User: The target is a DUF1572 domain-containing protein from an Acidobacteriota bacterium.

Target sequence: MDGPVAGSAALGAAVLEESRRRLVTGFPAQVRDCLARLDDAQVWWRPHEQGNSVGNLVLHVCGSTRHFIGHIVGGSDYRRDRAAEFAERGPRPRPELLSILDETVEEMDRVLRGLDPARLLDVREVPREPAHTVLALVERTSHHWAVHTGQIVYATKALTAGGLGELWMKTMV

Starting binder sequence: SVSDEDLKELFGLFIYYYQLAENDEERKNLFYWREWLIEKSNLSEEDKKEVYEIIEILDKKPELTDEEYDELVQKVEDIVKKR

Predicted starting complex, target first:
């Protein structure tokens, strides 16, 4: 029985380290690279009126993270407006989006570093949902970043792929 | 124009991220970007029709078995190679 307690803290530390590798370094670096490849018009362009731009997806992943990691797990007073994340049409300059991204990642890093690896099964109340463990919220956030980082990468490659990138620039600008 | 290599890469990324999506809103957004890319490609109208038939299968079945996934990817690759 002695192994489970010591193993629990070691497992939690491994989970948090892997989570920070993806959430603090990996996914944000990909998003920054995408934003560096696009101009301000491309960041807010949408292929359909009901679709989402790269800019919408950046605001969305940041808003979700500040809600679940910053507020629910970390105790901040953040008040999310999810609808505003998708309603934004710009123009908002890329440095403003990069600032939002960096501030979100810094807050997430602080919260994750502050977690006790032996207590990841502690429960948090989540509005309009059943209560979730801290572990579940961290894993949910990692999955959410993976999905939306992928959408951002896909859109960025579509906007900048050879002839499509060139054609797109001529029709938008 | 969109090269065959770009099309292959973008379809691979699409299918990968499509399966990661947690809800229909996220999947639908990926469809809008992919459809725009197909329309801007150098594919013939006949080949575009075949690709759209594959897309319709994906729209009705958001979770694929590994075998179904491989079959759809192979169909797209065959279409692209025939250009």
């Amino acid at each position: 029985m002695d192994g489970p307690v010591a193993g629990s803290a070691a497992l939690g530390a491994a989970v948090l380290e892997e989570s920070r590798r993806r959430l603090v370094t990996g996914f944000p670096a990909q998003v920054r690279d995408c934003l560096a490849r696009l101009d301000d018009a491309q960041v807010w362009w949408r292929p359909h009126e009901q679709g989402n731009s790269v800019g919408n997806l950046v605001l969305h992943v940041c808003g979700s993270t500040r809600h679940f990691i910053g507020h629910i797990v970390g105790g901040s007073d953040y008040r999310r407006d999810r609808a505003a994340e998708f309603a934004e049409r710009g123009p908002r300059p890329r440095p403003e989006l990069l600032s939002i991204l960096d501030e979100t990642v810094e807050e997430m890093d602080r919260v994750l570093r502050g977690l006790d690896p032996a207590r990841l099964l502690d429960v948090r109340e989540v509005p309009r949902e059943p209560a979730h463990t801290v572990l579940a919220l961290v894993e949910r956030t990692s999955h959410h970043w993976a999905v939306h980082t992928g959408q951002i990468v896909y859109a960025t490659k579509a906007l900048t792929a050879g002839g499509l990138g060139e054609l797109w620039m001529k029709t938008m600008v | 124009s969109v090269s065959d290599e770009d099309l292959k890469e973008l379809f691979g990324l699409f299918i990968y991220y499509y399966q990661l999506a947690e809800n229909d809103e996220e999947r639908k957004n990926l469809f809008y970007w992919r459809e725009w890319l197909i329309e801007k490609s150098n594919l013939s109208e006949e080949d575009k029709k075949e690709v759209y038939e594959i897309i319709e299968i994906l729209d009705k079945k958001p979770e694929l078995t590994d075998e179904e996934y491989d079959e759809l990817v192979q169909k797209v690759e065959d279409i692209v190679k025939k250009r």

Model: All structures and effects discussed here are a structural model's predictions, plausible but not checked by measurement.

User: What does L10K + A21G do to the binder?

Model: Predicted affinity decreases. The changes put a charge in the first helix and a flexible glycine in the following loop. Neither version settles reliably on the target, so contacts cannot explain the drop. The starting binder remains the parent.

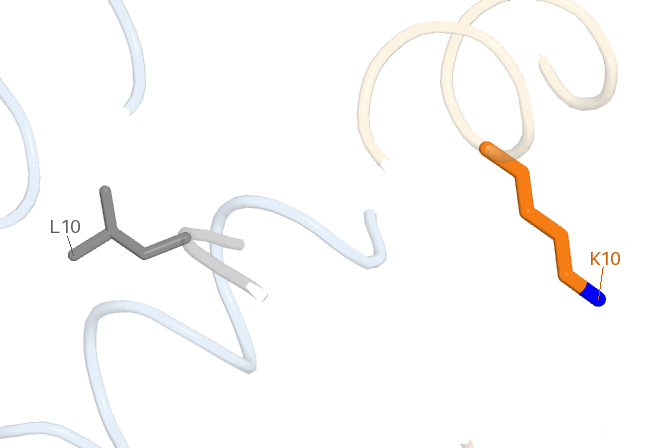
L10K, with the old binder overlaid on the new pose, old side chain gray and new orange; target residues, blue in these close-ups, are too distant to appear. Dashes in these pictures mark polar contacts in a single prediction; the discussion ignores those that don't recur across predictions.

User: And L37D?

Model: This decreases predicted affinity, and the parent stays. Aspartate is charged and a poorer helix former than leucine, which might unsettle the binder's second helix, but there is no dependable pose to judge from.

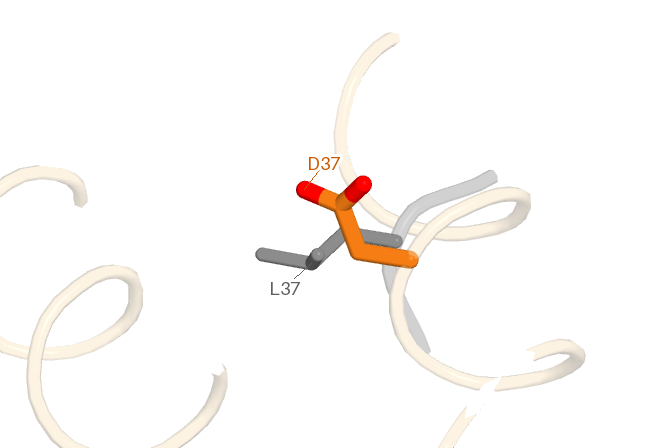
L37D, with the old binder overlaid on the new pose and no target residue nearby.

User: What about L13E + E22R?

Model: Predicted affinity increases, and this design becomes the parent. A defined pose now appears. Glu13, in the binder's first helix, forms a salt bridge with target Lys157, while the binder's loop residue Arg22 lies against target His143 and His144, hydrogen bonding to the latter. These complementary polar pairings plausibly fix the binder's position, though their separate contributions are unknown.

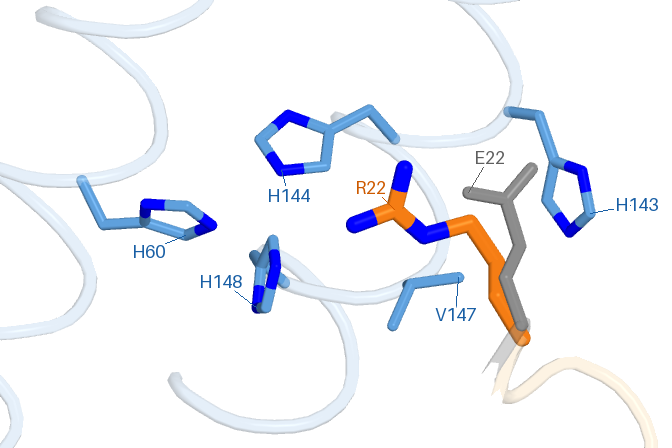
E22R near target His143, His144, Val147 and His148.

User: How does L30S + Y32T fare?

Model: Predicted affinity decreases sharply, and the pose becomes uncertain. In the parent's second helix, Leu30 rests against target Gln151, and Tyr32 covers the target loop at His48, Gln50 and Gly51, hydrogen bonding to Gln50. Serine and threonine are probably too small to fill those spaces. The parent is kept.

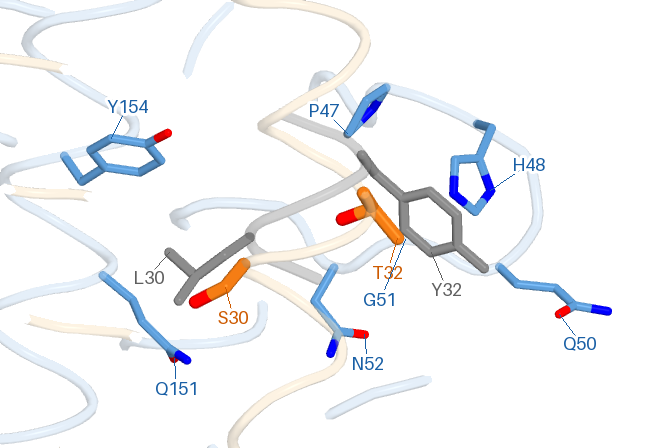
Y32T and L30S near target His48, Gln50, Gly51 and Gln151.

User: What happens with L20I + L30I?

Model: The pair decreases predicted affinity and is dropped. The parent's Leu20 touches target Val147 and makes a backbone hydrogen bond to target His143, while its Leu30 meets target Gln151. With the isoleucines, no clear pose remains. Isoleucine is equally hydrophobic but branches closer to the backbone, which may fit poorly at either helical position.

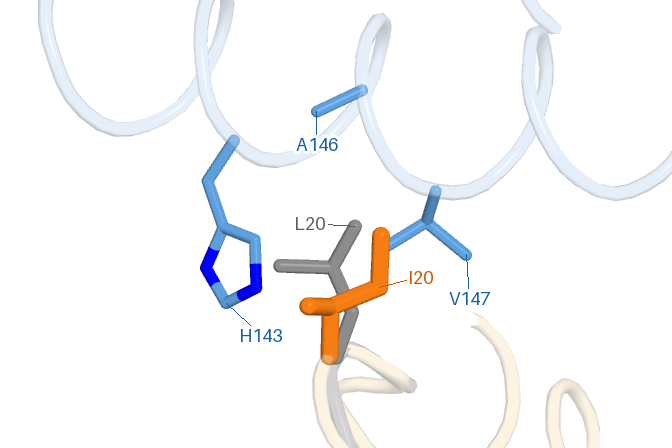
L20I near target His143, Ala146 and Val147.

User: And A21W + W33Y?

Model: There is a large decrease in predicted affinity, so the parent stands. Binder Ala21 only grazes target Val147, but binder Trp33 nestles among the target's Trp45, Pro47, Tyr154, Ala155, Ala158 and Leu159 and hydrogen bonds to its Asn52 backbone. Tyrosine probably cannot reproduce both that shape and that bond, although the bulky Trp21 could also contribute to losing the pose.

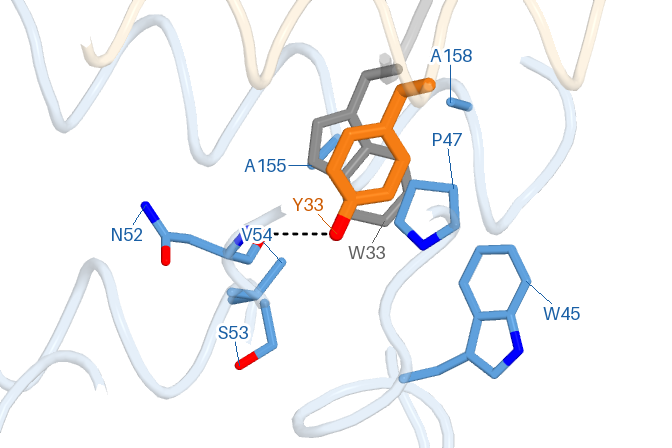
W33Y near target Trp45, Pro47, Asn52, Ala155 and Ala158.

User: What does E5P + N29Q + Y32Q do?

Model: Predicted affinity decreases steeply, with no reliable placement, and the design is set aside. Binder Glu5 has no lasting target contact, but proline could disturb its helix. Binder Asn29 hydrogen bonds to the backbone of target Asn52, a geometry the longer glutamine may miss. Binder position 32 also loses the ring that covers the target loop.

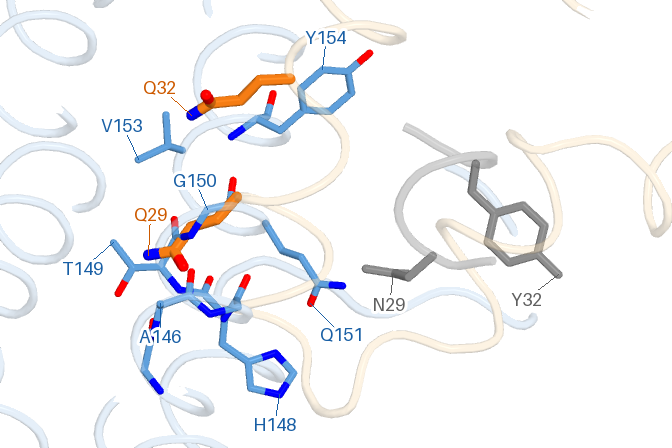
Y32Q and N29Q, overlaid on the earlier pose, with target Val147, His148, Gln151 and Tyr154.

User: How about F14I + Y32N?

Model: The predicted affinity decrease is large, and the parent is unchanged. Phe14, in the binder's first helix, leans on target Tyr154, while binder Tyr32 lies along target His48, Gln50 and Gly51. Both rings go, as does the defined pose. Asparagine can hydrogen bond, but probably lacks tyrosine's reach and flat surface.

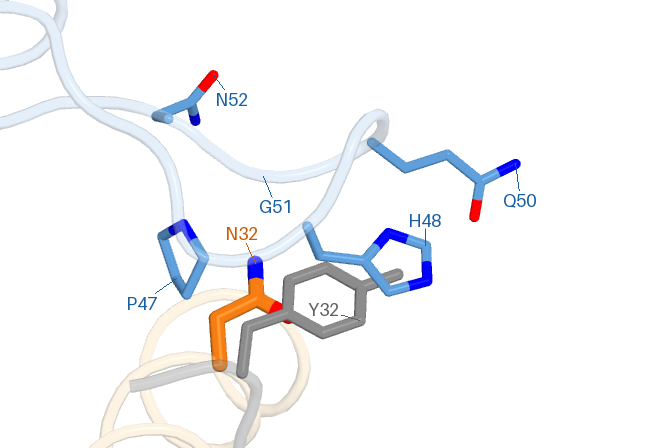
Y32N, overlaid on the earlier pose, near target His48, Gln50 and Gly51.

User: And N29M + L30Y + K40R?

Model: Together they greatly decrease predicted affinity and leave the pose unresolved, so none is kept. Methionine lacks the amide with which binder Asn29 can bond to the target's Asn52 backbone, and tyrosine may crowd the space binder Leu30 occupies beside target Gln151. Binder Lys40 only brushes target Ala158 and Ala161, making it a less obvious cause.

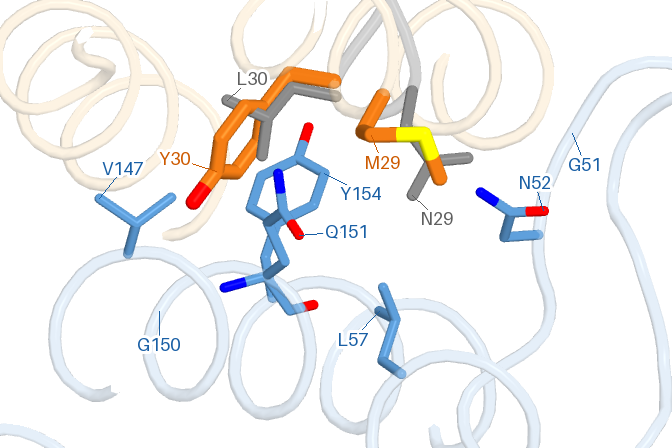
N29M and L30Y near target Asn52, Gln151 and Tyr154.

User: What comes of S1F + W36L?

Model: Predicted affinity decreases substantially, and the parent stays. The binder's terminal Ser1 hardly reaches target Ala161, whereas Trp36, in its second helix, spans target Trp45, Pro47, Ala158 and Leu159. The new design has no settled pose. Leucine may be too small for this hydrophobic patch, though its effect is not isolated.

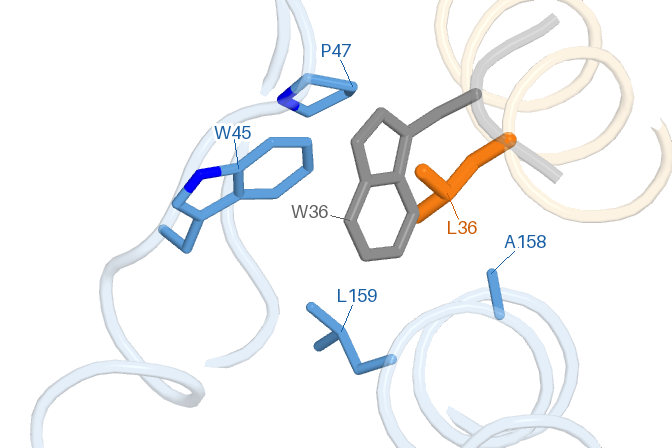
W36L near target Trp45, Pro47, Ala158 and Leu159.

User: What about D6E + F14Y + L20M?

Model: Predicted affinity increases, making this the parent. In the binder's first helix, Glu6 keeps aspartate's hydrogen bond to the target's Gly162 backbone, Tyr14 preserves the ring contact with target Tyr154, and Met20 meets target Ala146 in place of leucine's contacts with His143 and Val147. Binder Glu25 gains a salt bridge with target Arg82, while binder Trp33 and Leu37 lose touch with target Ala158. The new bridge may help, but no single change can be credited.

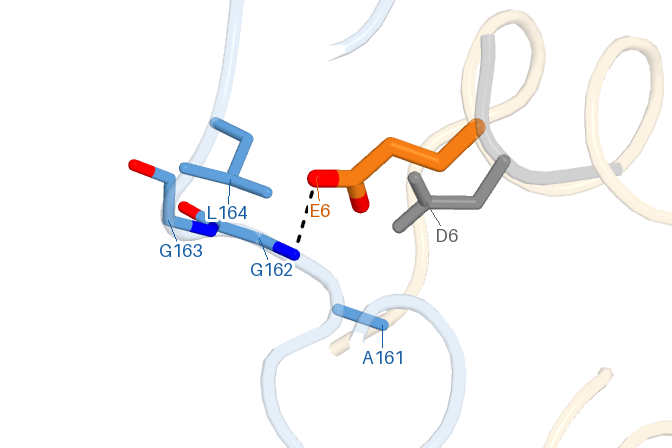
D6E near target Ala161 and Gly162.

User: How does E9F + L10M + E25M do?

Model: It brings a sharp decrease in predicted affinity and is not carried forward. In the parent, Glu9 pairs with target Lys157, Glu25 pairs with target Arg82, and Leu10 sits against target Tyr154 and Lys157. Neutral replacements cannot form those salt bridges, a likely reason the pose is no longer defined.

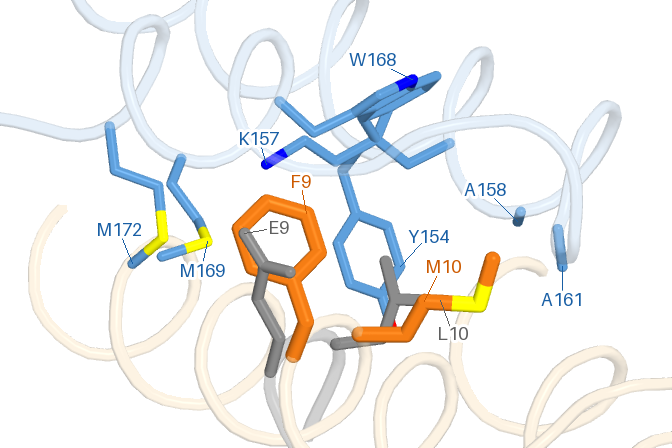
L10M and E9F, overlaid on the earlier pose, near target Tyr154, Lys157 and Ala158.

User: And L10K + Y32M?

Model: Predicted affinity decreases heavily and the placement becomes doubtful, so the parent holds. Lysine at binder position 10 could put a positive charge beside target Lys157. At binder position 32, methionine offers neither tyrosine's ring nor its hydroxyl to the target loop around Gln50. Either could be responsible.

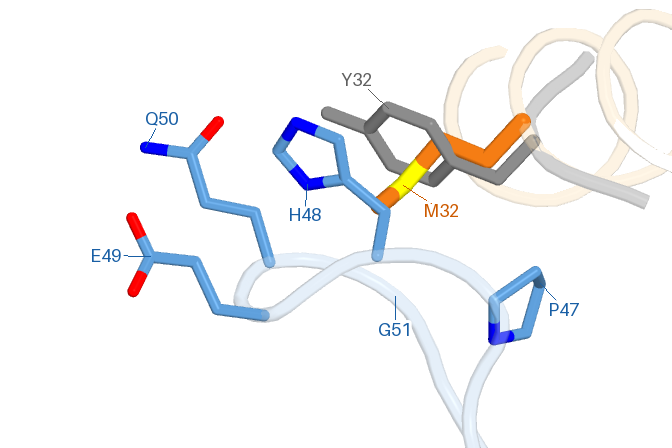
Y32M, overlaid on the earlier pose, near target His48, Gln50 and Gly51.

User: What does E25G + L30F do?

Model: A large decrease in predicted affinity follows, with no stable pose, and both changes are discarded. Glycine removes the binder's salt bridge to target Arg82 and may loosen the second helix. Binder Leu30, beside target Gln151, has now given way to smaller, differently branched and aromatic residues without benefit. That suggests a close fit, though other changes always accompany it.

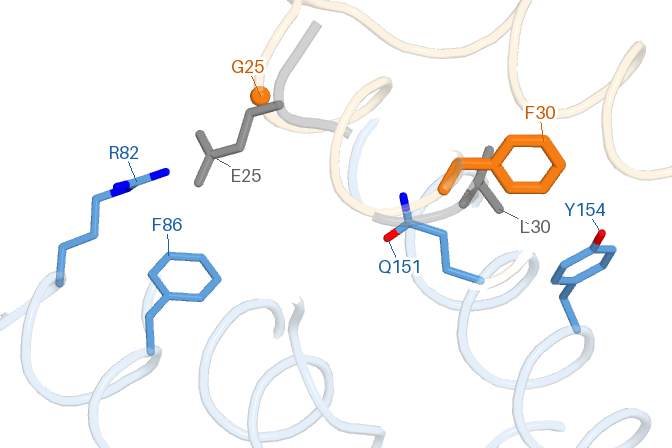
L30F and E25G near target Arg82, Phe86, Gln151 and Tyr154.

User: How about E13D + Y17F?

Model: Predicted affinity decreases, and the parent is retained. Binder Asp13 keeps the salt bridge with target Lys157 but lies less closely against that residue. Binder Phe17 keeps tyrosine's contacts with target Gly150 and Tyr154 and adds Met172. Elsewhere, binder Leu10 gains target Ala158, while binder Glu26 loses its hydrogen bond to target His148. The shorter acid or the lost bond may outweigh the gains.

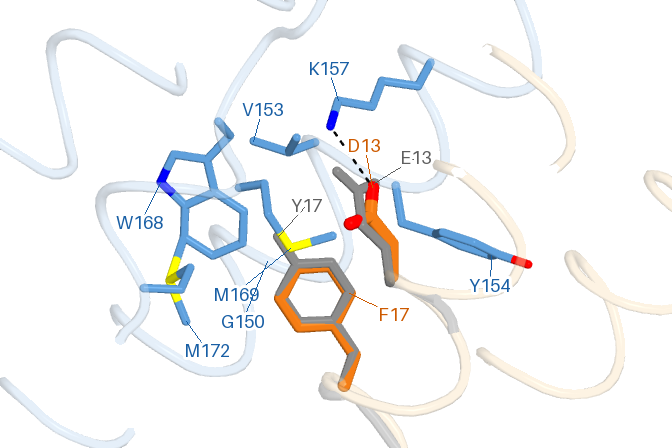
Y17F and E13D near target Gly150, Tyr154, Lys157 and Met172.

User: And R34M?

Model: This change increases predicted affinity and gives the new parent. Arg34, in the binder's second helix, only skims target Tyr154; with Met34, a backbone hydrogen bond to it appears. Binder Leu30 gains a similar bond, Arg22 bonds to target His148, and Trp33 regains target Ala158, although Glu26 loses contacts with target Val147 and Gln151. An uncharged side chain may let the helix settle better beside the aromatic ring.

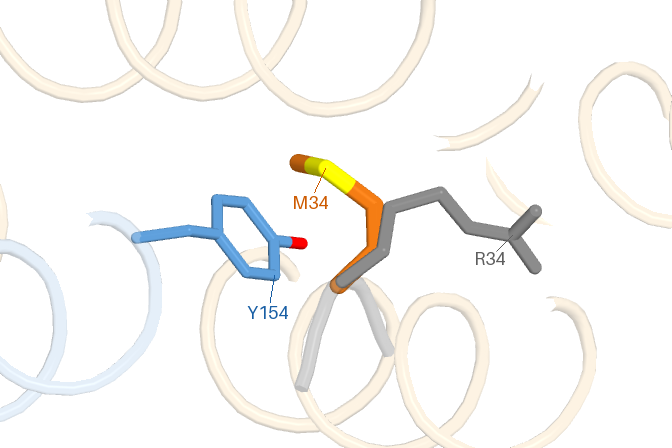
R34M beside target Tyr154.

User: What about K81E?

Model: Predicted affinity is essentially unchanged, so the parent stays. This position in the binder's fourth helix makes no persistent target contact with either charge. Binder Glu26 loses its hydrogen bond to target His148 again, suggesting that this bond alone matters little.

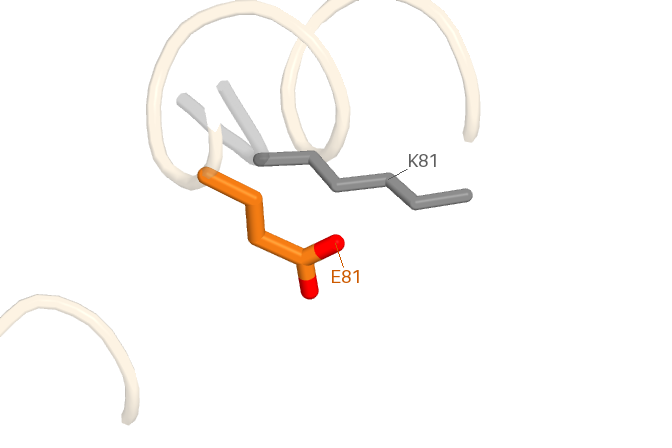
K81E, with no target residue close enough to draw.

User: And Y14F + E35L?

Model: Predicted affinity increases, and both changes are kept. Binder Phe14 meets target Tyr154 as tyrosine does, so the hydroxyl seems dispensable. Binder position 35 has no consistent target contact before or after. Binder Leu10 and Glu13 gain contacts with target Tyr154, and Met20 with target Ala146, while Glu6, Arg22 and Leu30 lose contacts with target Ala161, His148 and Tyr154, respectively. These mixed shifts do not clearly explain the gain.

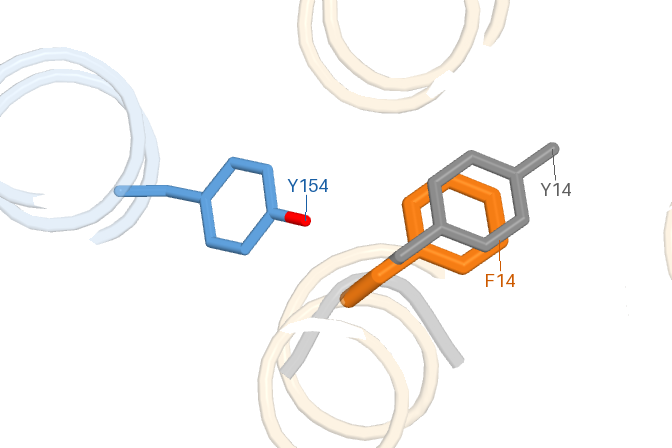
Y14F beside target Tyr154.

User: Which design is best overall?

Model: That last one, which carries D6E + L13E + L20M + E22R + R34M + E35L relative to the start. Its predicted affinity is far higher, and its modelled interface is well defined.

Final binder sequence: SVSDEELKELFGEFIYYYQMARNDEERKNLFYWMLWLIEKSNLSEEDKKEVYEIIEILDKKPELTDEEYDELVQKVEDIVKKR

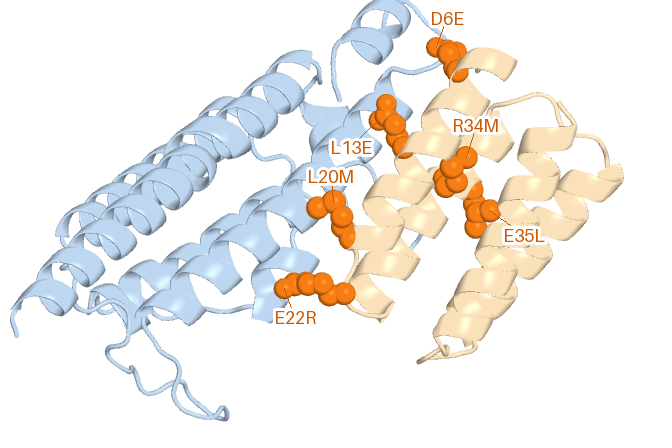
The final complex, with the target pale blue, the binder pale orange and side chains that differ from the start as orange spheres.

User: What does this target want from a binder?

Model: The predictions favor a hydrophobic center with polar anchors around it. Binder Trp33 and Trp36 supply large rings for the patch around target Trp45, Pro47, Ala158 and Leu159. Target Tyr154 is best surrounded by binder Leu10, Leu30, Met34 and aromatic residues at 14 and 17.

The target's loop from His48 to Asn52 favors the broad ring of binder Tyr32 and the short amide of Asn29. Binder Glu13 and Glu25 supply negative charges for target Lys157 and Arg82, while binder Met20 and Arg22 cover the target helix around His143, Ala146 and Val147.

The predictions argue against shrinking the tryptophans, removing the rings at binder positions 14 and 32, replacing Leu30, neutralizing those acids or placing lysine at position 10. Most of these lessons come from combined changes, so each position's individual importance remains an inference.